Side-chain replacements in a minibinder against glutaredoxin

The binder, a helical protein of 87 residues, covers a surface of Bacillota glutaredoxin where loops and neighbouring helices present hydrophobic side chains, exposed backbone and charged groups. All structures and binding outcomes here are computed, and none has been tested experimentally.

Target sequence: MKIYGTMLCKDCVAFCAALDQAGVPYTFLSITEDLQNLKDFLRLRDGDPAFAAVRAEGRIGVPYTVLEDGAATLDWEMLLPREARDEKAD

Starting binder: GSEAEKAKEAAEKAKEILKKYFNEGDLEEAKKELIELYEEYGMPESLKEFEELKEEMGLDDADFVVLMGIGIIMNAEEIIKAMEEEN

In silico complex, binder last:
């Protein structure tokens, strides 16, 4: 599991923290600390129609998760174990 | 020295601007604040180069804001060069 994002973003911090607590392995690829990660992210984004709504809203679209089979999603909450989801938001 | 302290101060301000942008999504405010930061820290030529890069690569304003922000945090010249290179 590869995660493109930045620790400046609360959603990225929350996603990584939840994966850490659940013991789920991942590689975090910071787009604000490594230029190659940014270039790779933009290339993936340009080929993924899921970004259309995010870009129309003026947002970058992070976290963006790429699974080992090549499937990718902006929906990071669906990747969390059920017990790791934030029940306190209620 | 004083130059190192100014660079660190600029980087911290850029980080706060990007942090607000990523979390609040106010694109126009982030753009304005970064342009002002470039002017405050004497980087108007880098700003012009980012504007040219944006046009050449067909980048949107969100991409522009992110690139400008990391240009102060890291090094604007290195960012521009890396974005122009073939992979």
């Amino acid at each position: 599991m590869k995660i493109y994002g930045t620790m400046l973003c609360k959603d990225c911090v929350a996603f990584c923290a939840a994966l850490d607590q659940a013991g789920v392995p991942y590689t975090f690829l910071s787009i604000t600390e490594d230029l190659q990660n940014l270039k790779d992210f933009l290339r993936l984004r340009d080929g993924d129609p899921a970004f259309a709504a995010v870009r129309a809203e003026g947002r970058i679209g992070v976290p963006y998760t790429v699974l080992e089979d090549g499937a990718a999603t902006l929906d990071w909450e669906m990747l969390l174990p059920r017990e790791a989801r934030d029940e306190k938001a209620d | 020295g004083s130059e190192a302290e100014k660079a660190k101060e600029a980087a911290e301000k850029a980080k706060e601007i990007l942090k607000k942008y990523f979390n609040e999504g106010d694109l126009e405010e982030a753009k304005k604040e970064l342009i002002e930061l470039y002017e405050e820290y004497g980087m108007p030529e880098s700003l012009k180069e980012f504007e040219e890069l944006k046009e050449e690569m067909g980048l949107d304003d969100a991409d522009f804001v992110v690139l400008m922000g990391i240009g102060i945090i890291m090094n604007a010249e290195e960012i521009i060069k890396a974005m122009e290179e073939e992979n």

Target residues are marked as such throughout, and all others are the binder's. At the start, Phe22 in helix 1 sits among target Thr6, Leu8, Cys9, Thr32, Ile60 and Val62, while helix 4 runs past target Thr32, Leu35 and Lys39. Asp60 forms a salt bridge with target Arg55, and Asp63 another with target Arg45. Each trial modifies the running best, and its replacements carry forward only if predicted binding improves.

Trial 1. Predicted affinity following Phe22Thr/Ile70His turns out lower. Of the phenylalanine's partners, the small Thr22 keeps only target Cys9. In helix 4, His70 hydrogen-bonds to the backbone of target Thr32 and lies against target Glu33, Asp34, Leu35 and Leu38, while Ile79 loses target Leu35. The lost aromatic packing may outweigh these gains, or histidine may itself fit poorly.

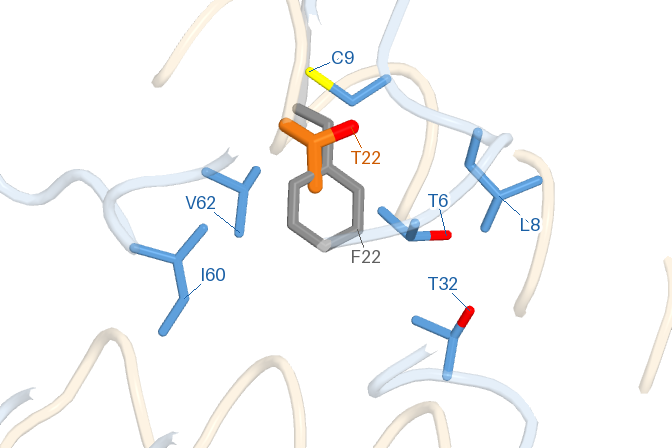
Phe22Thr beside target Thr6, Leu8, Cys9 and Ile60, with the old side chain gray, the new one orange and target residues blue. Throughout, dashed lines are the polar contacts of just the one model drawn; a bond that most other predictions lack is treated as absent in the text.

Trial 2. One would expect the Phe22Ala/Ile79Tyr variant to bind more weakly than the running best. Ala22 reaches only target Cys9, and Tyr79 in helix 4 gives up the isoleucine's contact with target Leu35. The binder shifts, bringing Tyr21 against target Gly58 and Ile60. A methyl group probably leaves the ring's space underfilled, although either replacement could be responsible.

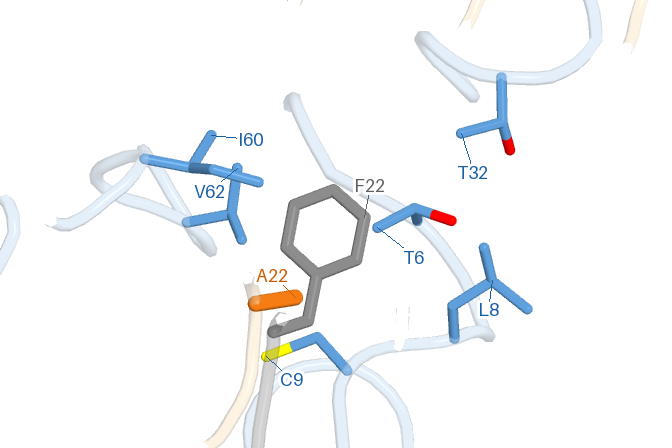
Phe22Ala with target Thr6, Leu8, Cys9, Thr32, Ile60 and Val62.

Trial 3. With Leu27Asn/Asp60Glu/Ile70His installed, the design is predicted to be an inferior binder. Asn27 in helix 2 only grazes target Gly58, where leucine rested. Glu60, in a loop, touches target Arg55 without the former salt bridge. His70 hydrogen-bonds to the target backbone at Ile31, Thr32 and Leu35, but Ile79 again loses target Leu35. The added hydrogen bonds apparently do not cover the losses.

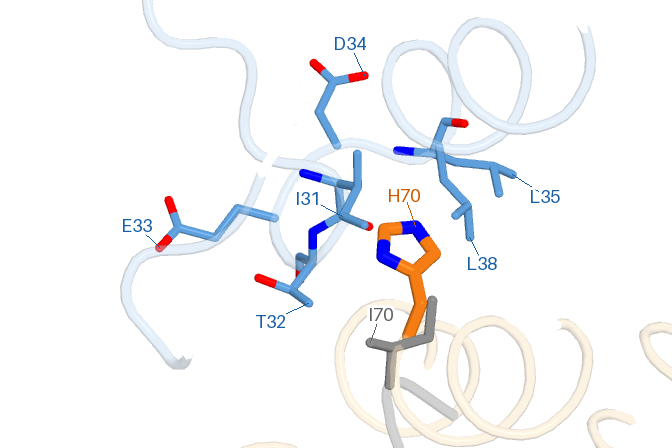
Ile70His with target Ile31 through Leu35 and Leu38.

Trial 4. Binding-wise, the Met74Thr/Asn87Tyr variant is modelled as essentially unchanged. Thr74 in helix 4 drops the methionine's contact with target Leu35. At the chain end, Asn87 only brushes target Gln36, Lys39 and Arg43, and tyrosine finds no lasting partner. Neither original contact seems to contribute much, and the starting design remains the running best.

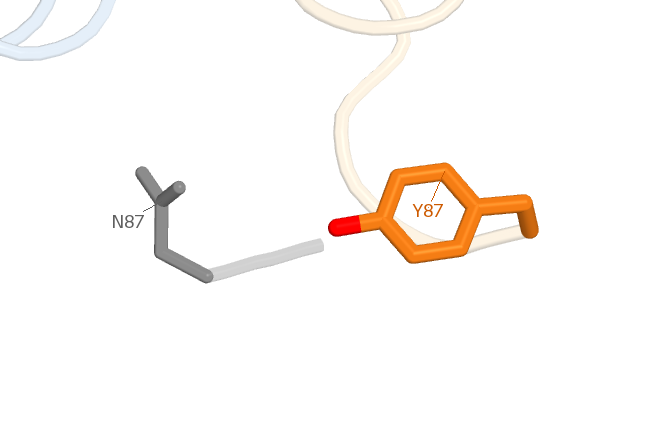
Asn87Tyr, with the old binder laid onto the new pose and no target residue close enough to draw.

Trial 5. Assuming the binder acquires Lys15Arg/Asp63Ala, the complex is predicted to be more stable. Arg15 in helix 1, like the lysine, hardly meets target Leu8. Ala63 in helix 4 surrenders the salt bridge to target Arg45, but Asp60 takes it over and Ala62 settles against target Arg59. One carboxylate near this arginine may suffice, since a second is costly to strip of water. Both replacements carry forward.

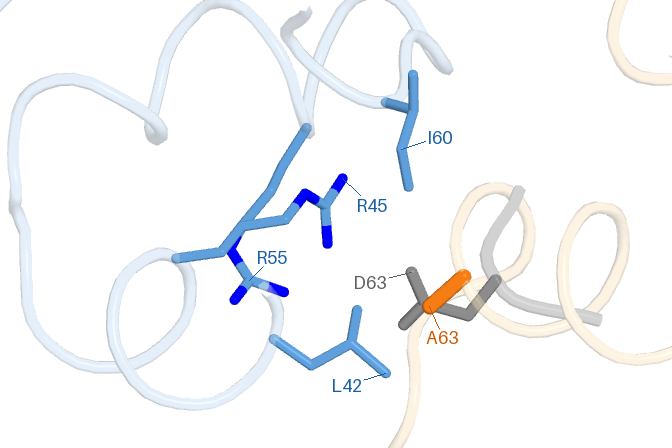
Asp63Ala with target Leu42, Arg45, Arg55 and Ile60.

Trial 6. Computed affinity following Tyr21Gln/Ala62Leu/Glu86Asp is lower. Gln21 in helix 1 lacks the tyrosine's hydrogen bonds to the target backbone at Gly58 and Ile60. In helix 4, the larger Leu62 trades target Arg59 and Ile60 for target Arg55 and Gly58, and Asp86 loses only marginal contacts. Leu27 also leaves target Gly58, suggesting a disturbed fit along this loop.

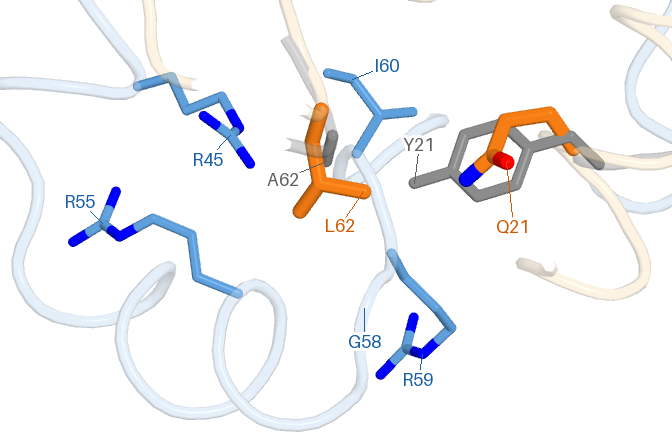
Ala62Leu and Tyr21Gln with target Arg55, Gly58, Arg59 and Ile60.

Trial 7. One would expect Asn23Tyr/Leu67Phe/Met74Phe to weaken binding relative to the running best. Tyr23 in helix 1 still leans on target Lys10 but loses the asparagine's hydrogen bonds to the target backbone at Leu8 and Lys10. In helix 4, Phe67 gains firmer contact with target Leu38, while Phe74 leaves target Leu35. A compact amide plausibly suits the exposed backbone better than a ring does.

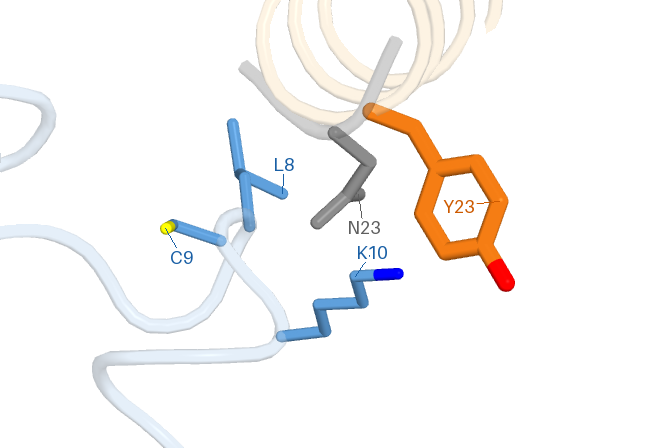
Asn23Tyr with target Leu8, Cys9 and Lys10.

Trial 8. With Phe50Val/Ile70Leu/Glu77Lys installed, the design is predicted to be a superior binder. Where Ile70 meets only target Thr32, leucine, branching farther from the backbone, also reaches target Glu33, Asp34, Leu35 and Leu38. Lys77 in helix 4 replaces an unengaged acid, forming a salt bridge with target Glu33 and a hydrogen bond to its backbone. Arg15 pairs with that glutamate too. Position 50 in helix 3 has no stable target contact either way. Broader packing and complementary charge probably help, and all three replacements are kept.

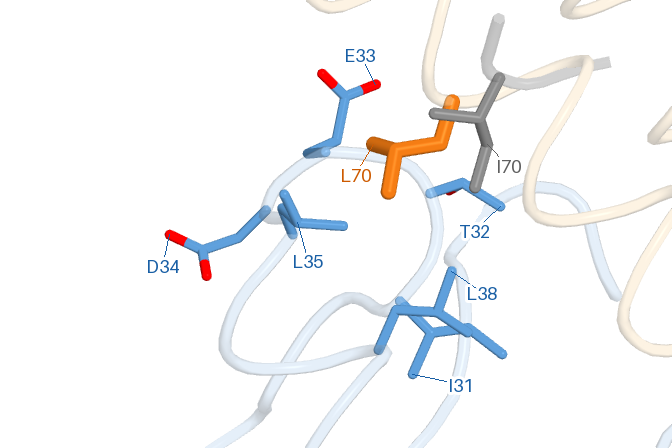
Ile70Leu with target Ile31 through Leu35 and Leu38.

Trial 9. In terms of predicted binding, the Asp60Ser/Leu67Ala variant is impaired. Ser60 offers target Arg45 a hydrogen bond in place of a salt bridge, and Ala67 scarcely reaches target Leu38, which Leu67 contacts in the running best. Leu59 also loses target Leu42. Both the missing charge and the thinner hydrophobic cover could contribute.

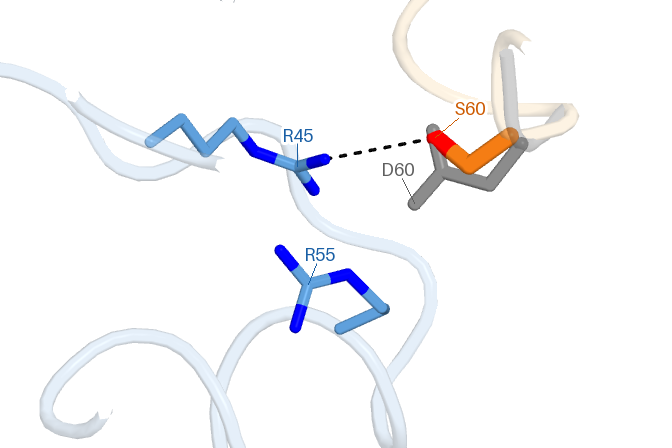
Asp60Ser with target Arg45 and Arg55.

Trial 10. If the binder acquires Ala63Gly/Ile73Ala, the modelled complex is less stable. Gly63 lacks the methyl group that rests on target Leu42, and Ala73 loses the isoleucine's faint contact with target Thr32 and Glu33. The bridge from Arg15 to target Glu33 also disappears. Both replacements remove nonpolar surface from helix 4, and glycine may additionally loosen that helix.

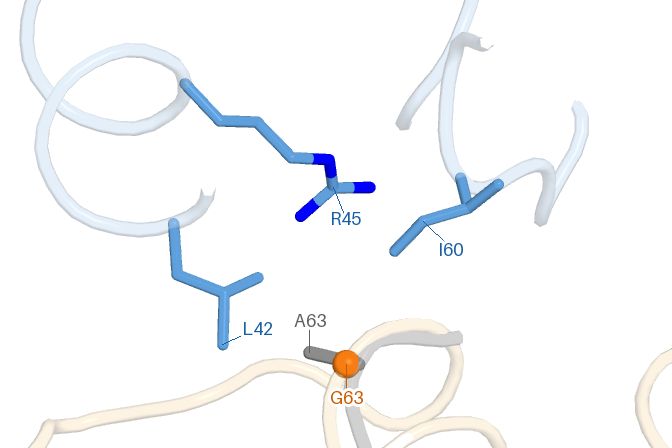
Ala63Gly with target Leu42, Arg45 and Ile60.

Trial 11. Predicted affinity following Tyr21Glu/Phe22Leu turns out about the same. Glu21 loses the hydrogen bond to the backbone of target Gly58, and Leu22 retains only target Leu8 from the ring's partners. Met57 gains target Leu42, but the contacts do not really explain this tolerance. Leucine may preserve enough hydrophobic bulk where threonine and alanine do not. Neither replacement is kept.

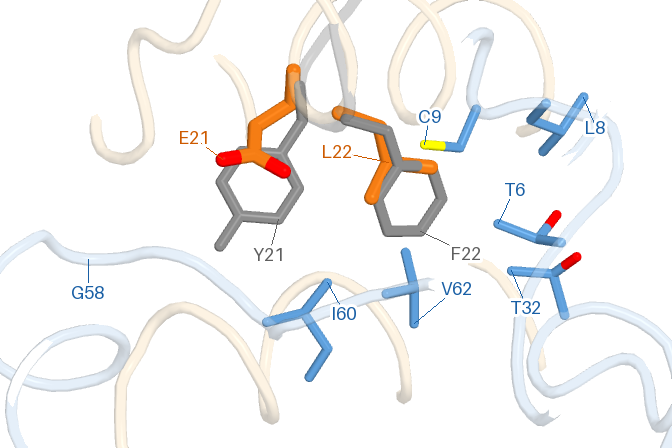
Phe22Leu and Tyr21Glu with target Leu8, Cys9, Thr32, Gly58 and Ile60.

Trial 12. The Arg15Trp/Ile73His variant is expected to hold the target more weakly than the running best does. Trp15 lies against target Leu8 and Thr32 but cannot reproduce the arginine's salt bridge with target Glu33. His73 loses the isoleucine's light contacts, and Leu18 leaves target Thr32. Aromatic bulk appears to be a poor exchange for the charge pair.

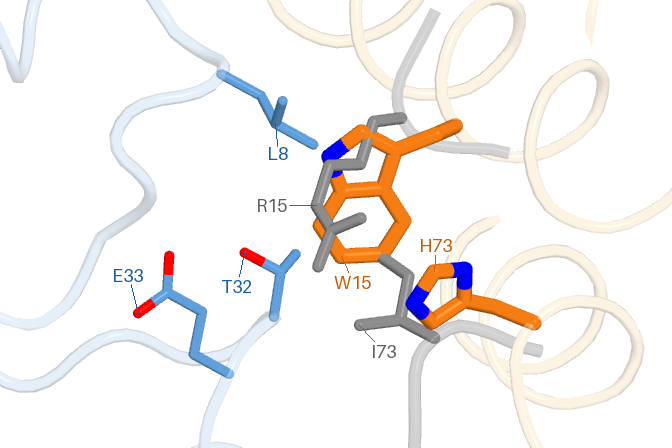
Arg15Trp and Ile73His with target Leu8, Thr32 and Glu33.

Trial 13. With Lys19Leu/Asn23Val/Leu70Arg in place, the binder is computed to be inferior. Leu19 in helix 1 touches target Leu8 as lysine does, but Val23 has no polar side chain and loses the bonds to the target backbone at Leu8 and Lys10. Arg70 keeps only target Thr32 and Leu35 and forms no salt bridge with the nearby acids. The missing amide and a charge beside the target's leucines are both plausible costs.

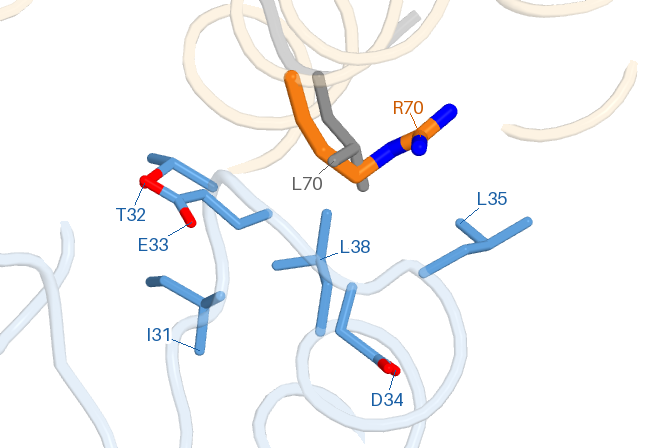
Leu70Arg with target Ile31 through Leu35 and Leu38.

Trial 14. Binding-wise, the Phe22Asn/Asp60Arg variant is predicted to be severely impaired. It cannot be placed reliably on the target, so its contacts are unknown. In the running best, Phe22 lies among target Leu8, Cys9 and Ile60, and Asp60 pairs with target Arg45. A polar amide at the first site and a like charge at the second probably undermine both together.

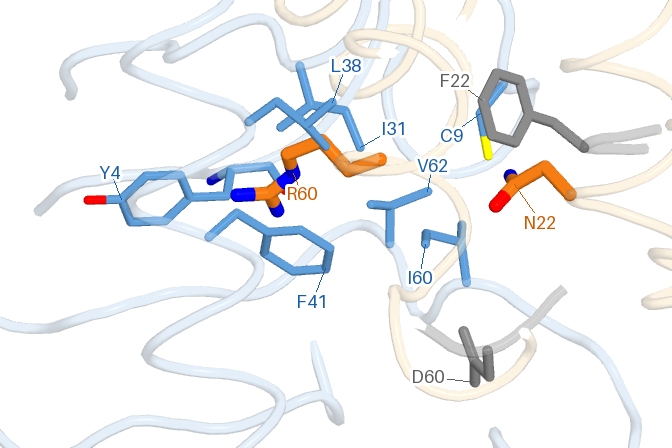
Phe22Asn and Asp60Arg laid onto the earlier design's pose, with target Tyr4, Cys9, Ile31, Leu38, Phe41, Ile60 and Val62.

Trial 15. Assuming the binder takes on Val66Tyr/Ile73Lys, the complex is expected to be less stable. Tyr66 in helix 4 keeps the valine's contacts with target Ile31, Leu38 and Ile60 and adds hydrogen bonds to target Ile31 and Thr32. Lys73 gains a salt bridge to target Glu33, but Arg15 loses its own, and Leu18 leaves target Leu8 and Thr32. The gains on helix 4 seem to come at the expense of helix 1.

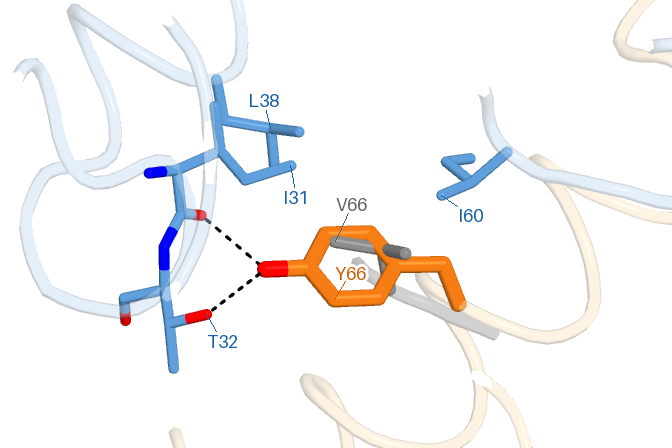
Val66Tyr with target Ile31, Thr32, Leu38 and Ile60.

Trial 16. Modelled affinity following Ala63Asp/Val66Leu/Leu70Ile is lower. Asp63 recovers its salt bridge to target Arg45 in place of the alanine's contact with target Leu42. Leu66 keeps only target Ile60, losing target Ile31 and Leu38, and Ile70 no longer reaches target Glu33. As in trial 5, the design without this bridge fares better, perhaps because close packing matters more here.

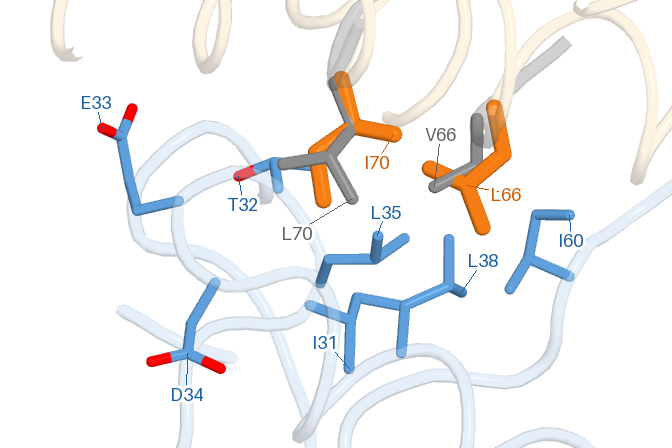
Leu70Ile and Val66Leu with target Ile31 through Leu35, Leu38 and Ile60.

Trial 17. One would expect the Ile73Thr/Lys77Glu variant to bind less tightly than the running best. Thr73 stays peripheral, just skimming target Thr32. Glu77 loses both the salt bridge and the backbone hydrogen bond to target Glu33, and the Arg15 bridge goes too. Together with trial 8, this suggests that a positive charge suits the approach to that glutamate.

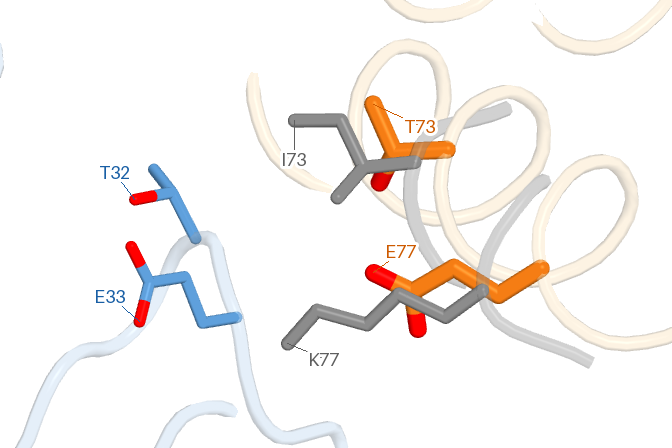
Lys77Glu and Ile73Thr with target Thr32 and Glu33.

Trial 18. With Lys19Trp/Leu70Thr installed, the prediction is for a superior binder. Trp19 keeps the lysine's contact with target Leu8 and extends to target Lys10. Thr70 gives up target Glu33 and Asp34, stays against target Thr32, Leu35 and Leu38, and hydrogen-bonds to the backbone of target Ile31. Tyr21 regains its bond to the backbone of target Ile60. The broad indole, the compact hydroxyl-bearing side chain or both may account for the gain, and both carry forward.

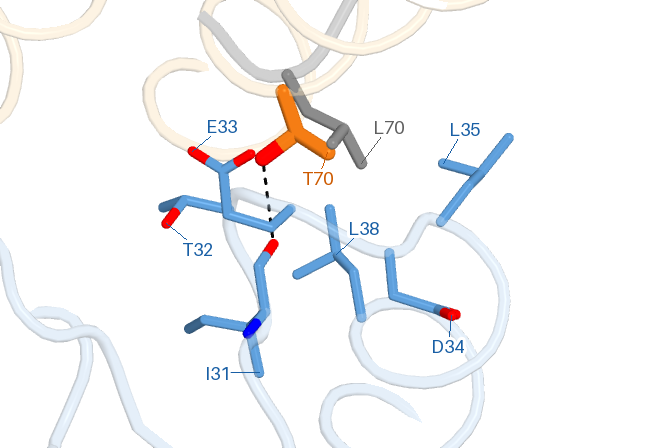
Leu70Thr with target Ile31 through Leu35 and Leu38.

Trial 19. In predicted binding, the Arg15Asn/Asp60Ile variant is greatly impaired. No dependable arrangement of the complex emerges, so only the old contacts offer an explanation. Neutral Asn15 cannot replace the salt bridge to target Glu33, nor can hydrophobic Ile60 replace the one to target Arg45. Removing charge pairs from two separate parts of the interface is the likely cause.

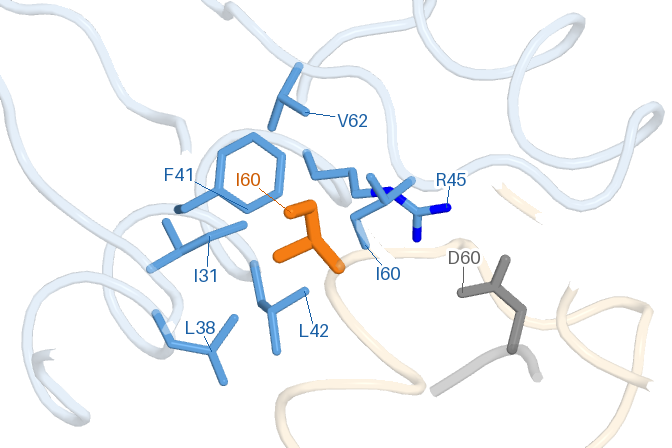
Asp60Ile laid onto the earlier design's pose, with target Leu38, Phe41, Leu42, Arg45 and Ile60.

The best design overall comes from trial 18. It carries Lys15Arg/Lys19Trp/Phe50Val/Asp63Ala/Ile70Thr/Glu77Lys and is predicted to bind far better than the start, with a confidently modelled interface.

Final binder: GSEAEKAKEAAEKAREILWKYFNEGDLEEAKKELIELYEEYGMPESLKEVEELKEEMGLDDAAFVVLMGTGIIMNAKEIIKAMEEEN

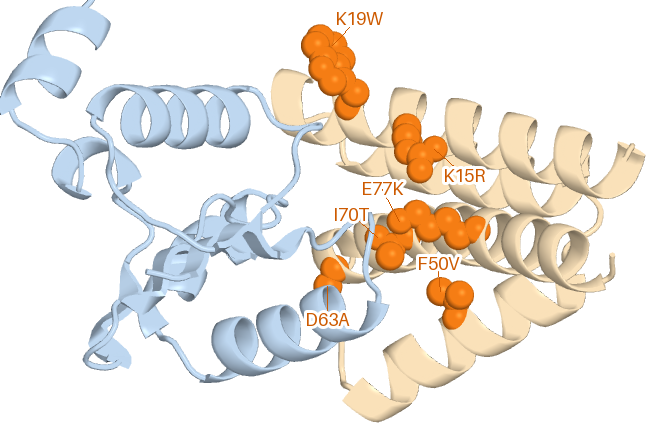
The whole final complex, with the target pale blue, the binder pale orange and side chains that differ from the start as orange spheres.

Every trial combines replacements, so preferences at single positions are inferences. Around target Leu8, Cys9 and Lys10, the predictions favor a sizeable hydrophobic residue at binder position 22, either phenylalanine or apparently leucine, with Asn23 bonding to the target backbone and tryptophan at 19 extending the cover. Along helix 4, they favor modest side chains against target Ile31, Leu35, Leu38 and Leu42: alanine at 63, valine at 66, leucine at 67, and threonine or leucine at 70. They also favor complementary charges, with Arg15 and Lys77 facing target Glu33 and Asp60 facing target Arg45.

The predictions disfavor designs with small or polar residues at 22, no amide at 23, aspartate or glycine at 63, larger residues at 66, or histidine or arginine at 70. Every variant that replaces Asp60 fares worse, including both of the steepest predicted declines. A new hydrogen bond or salt bridge appears to offer little when it displaces the packing and charge pairs already in place.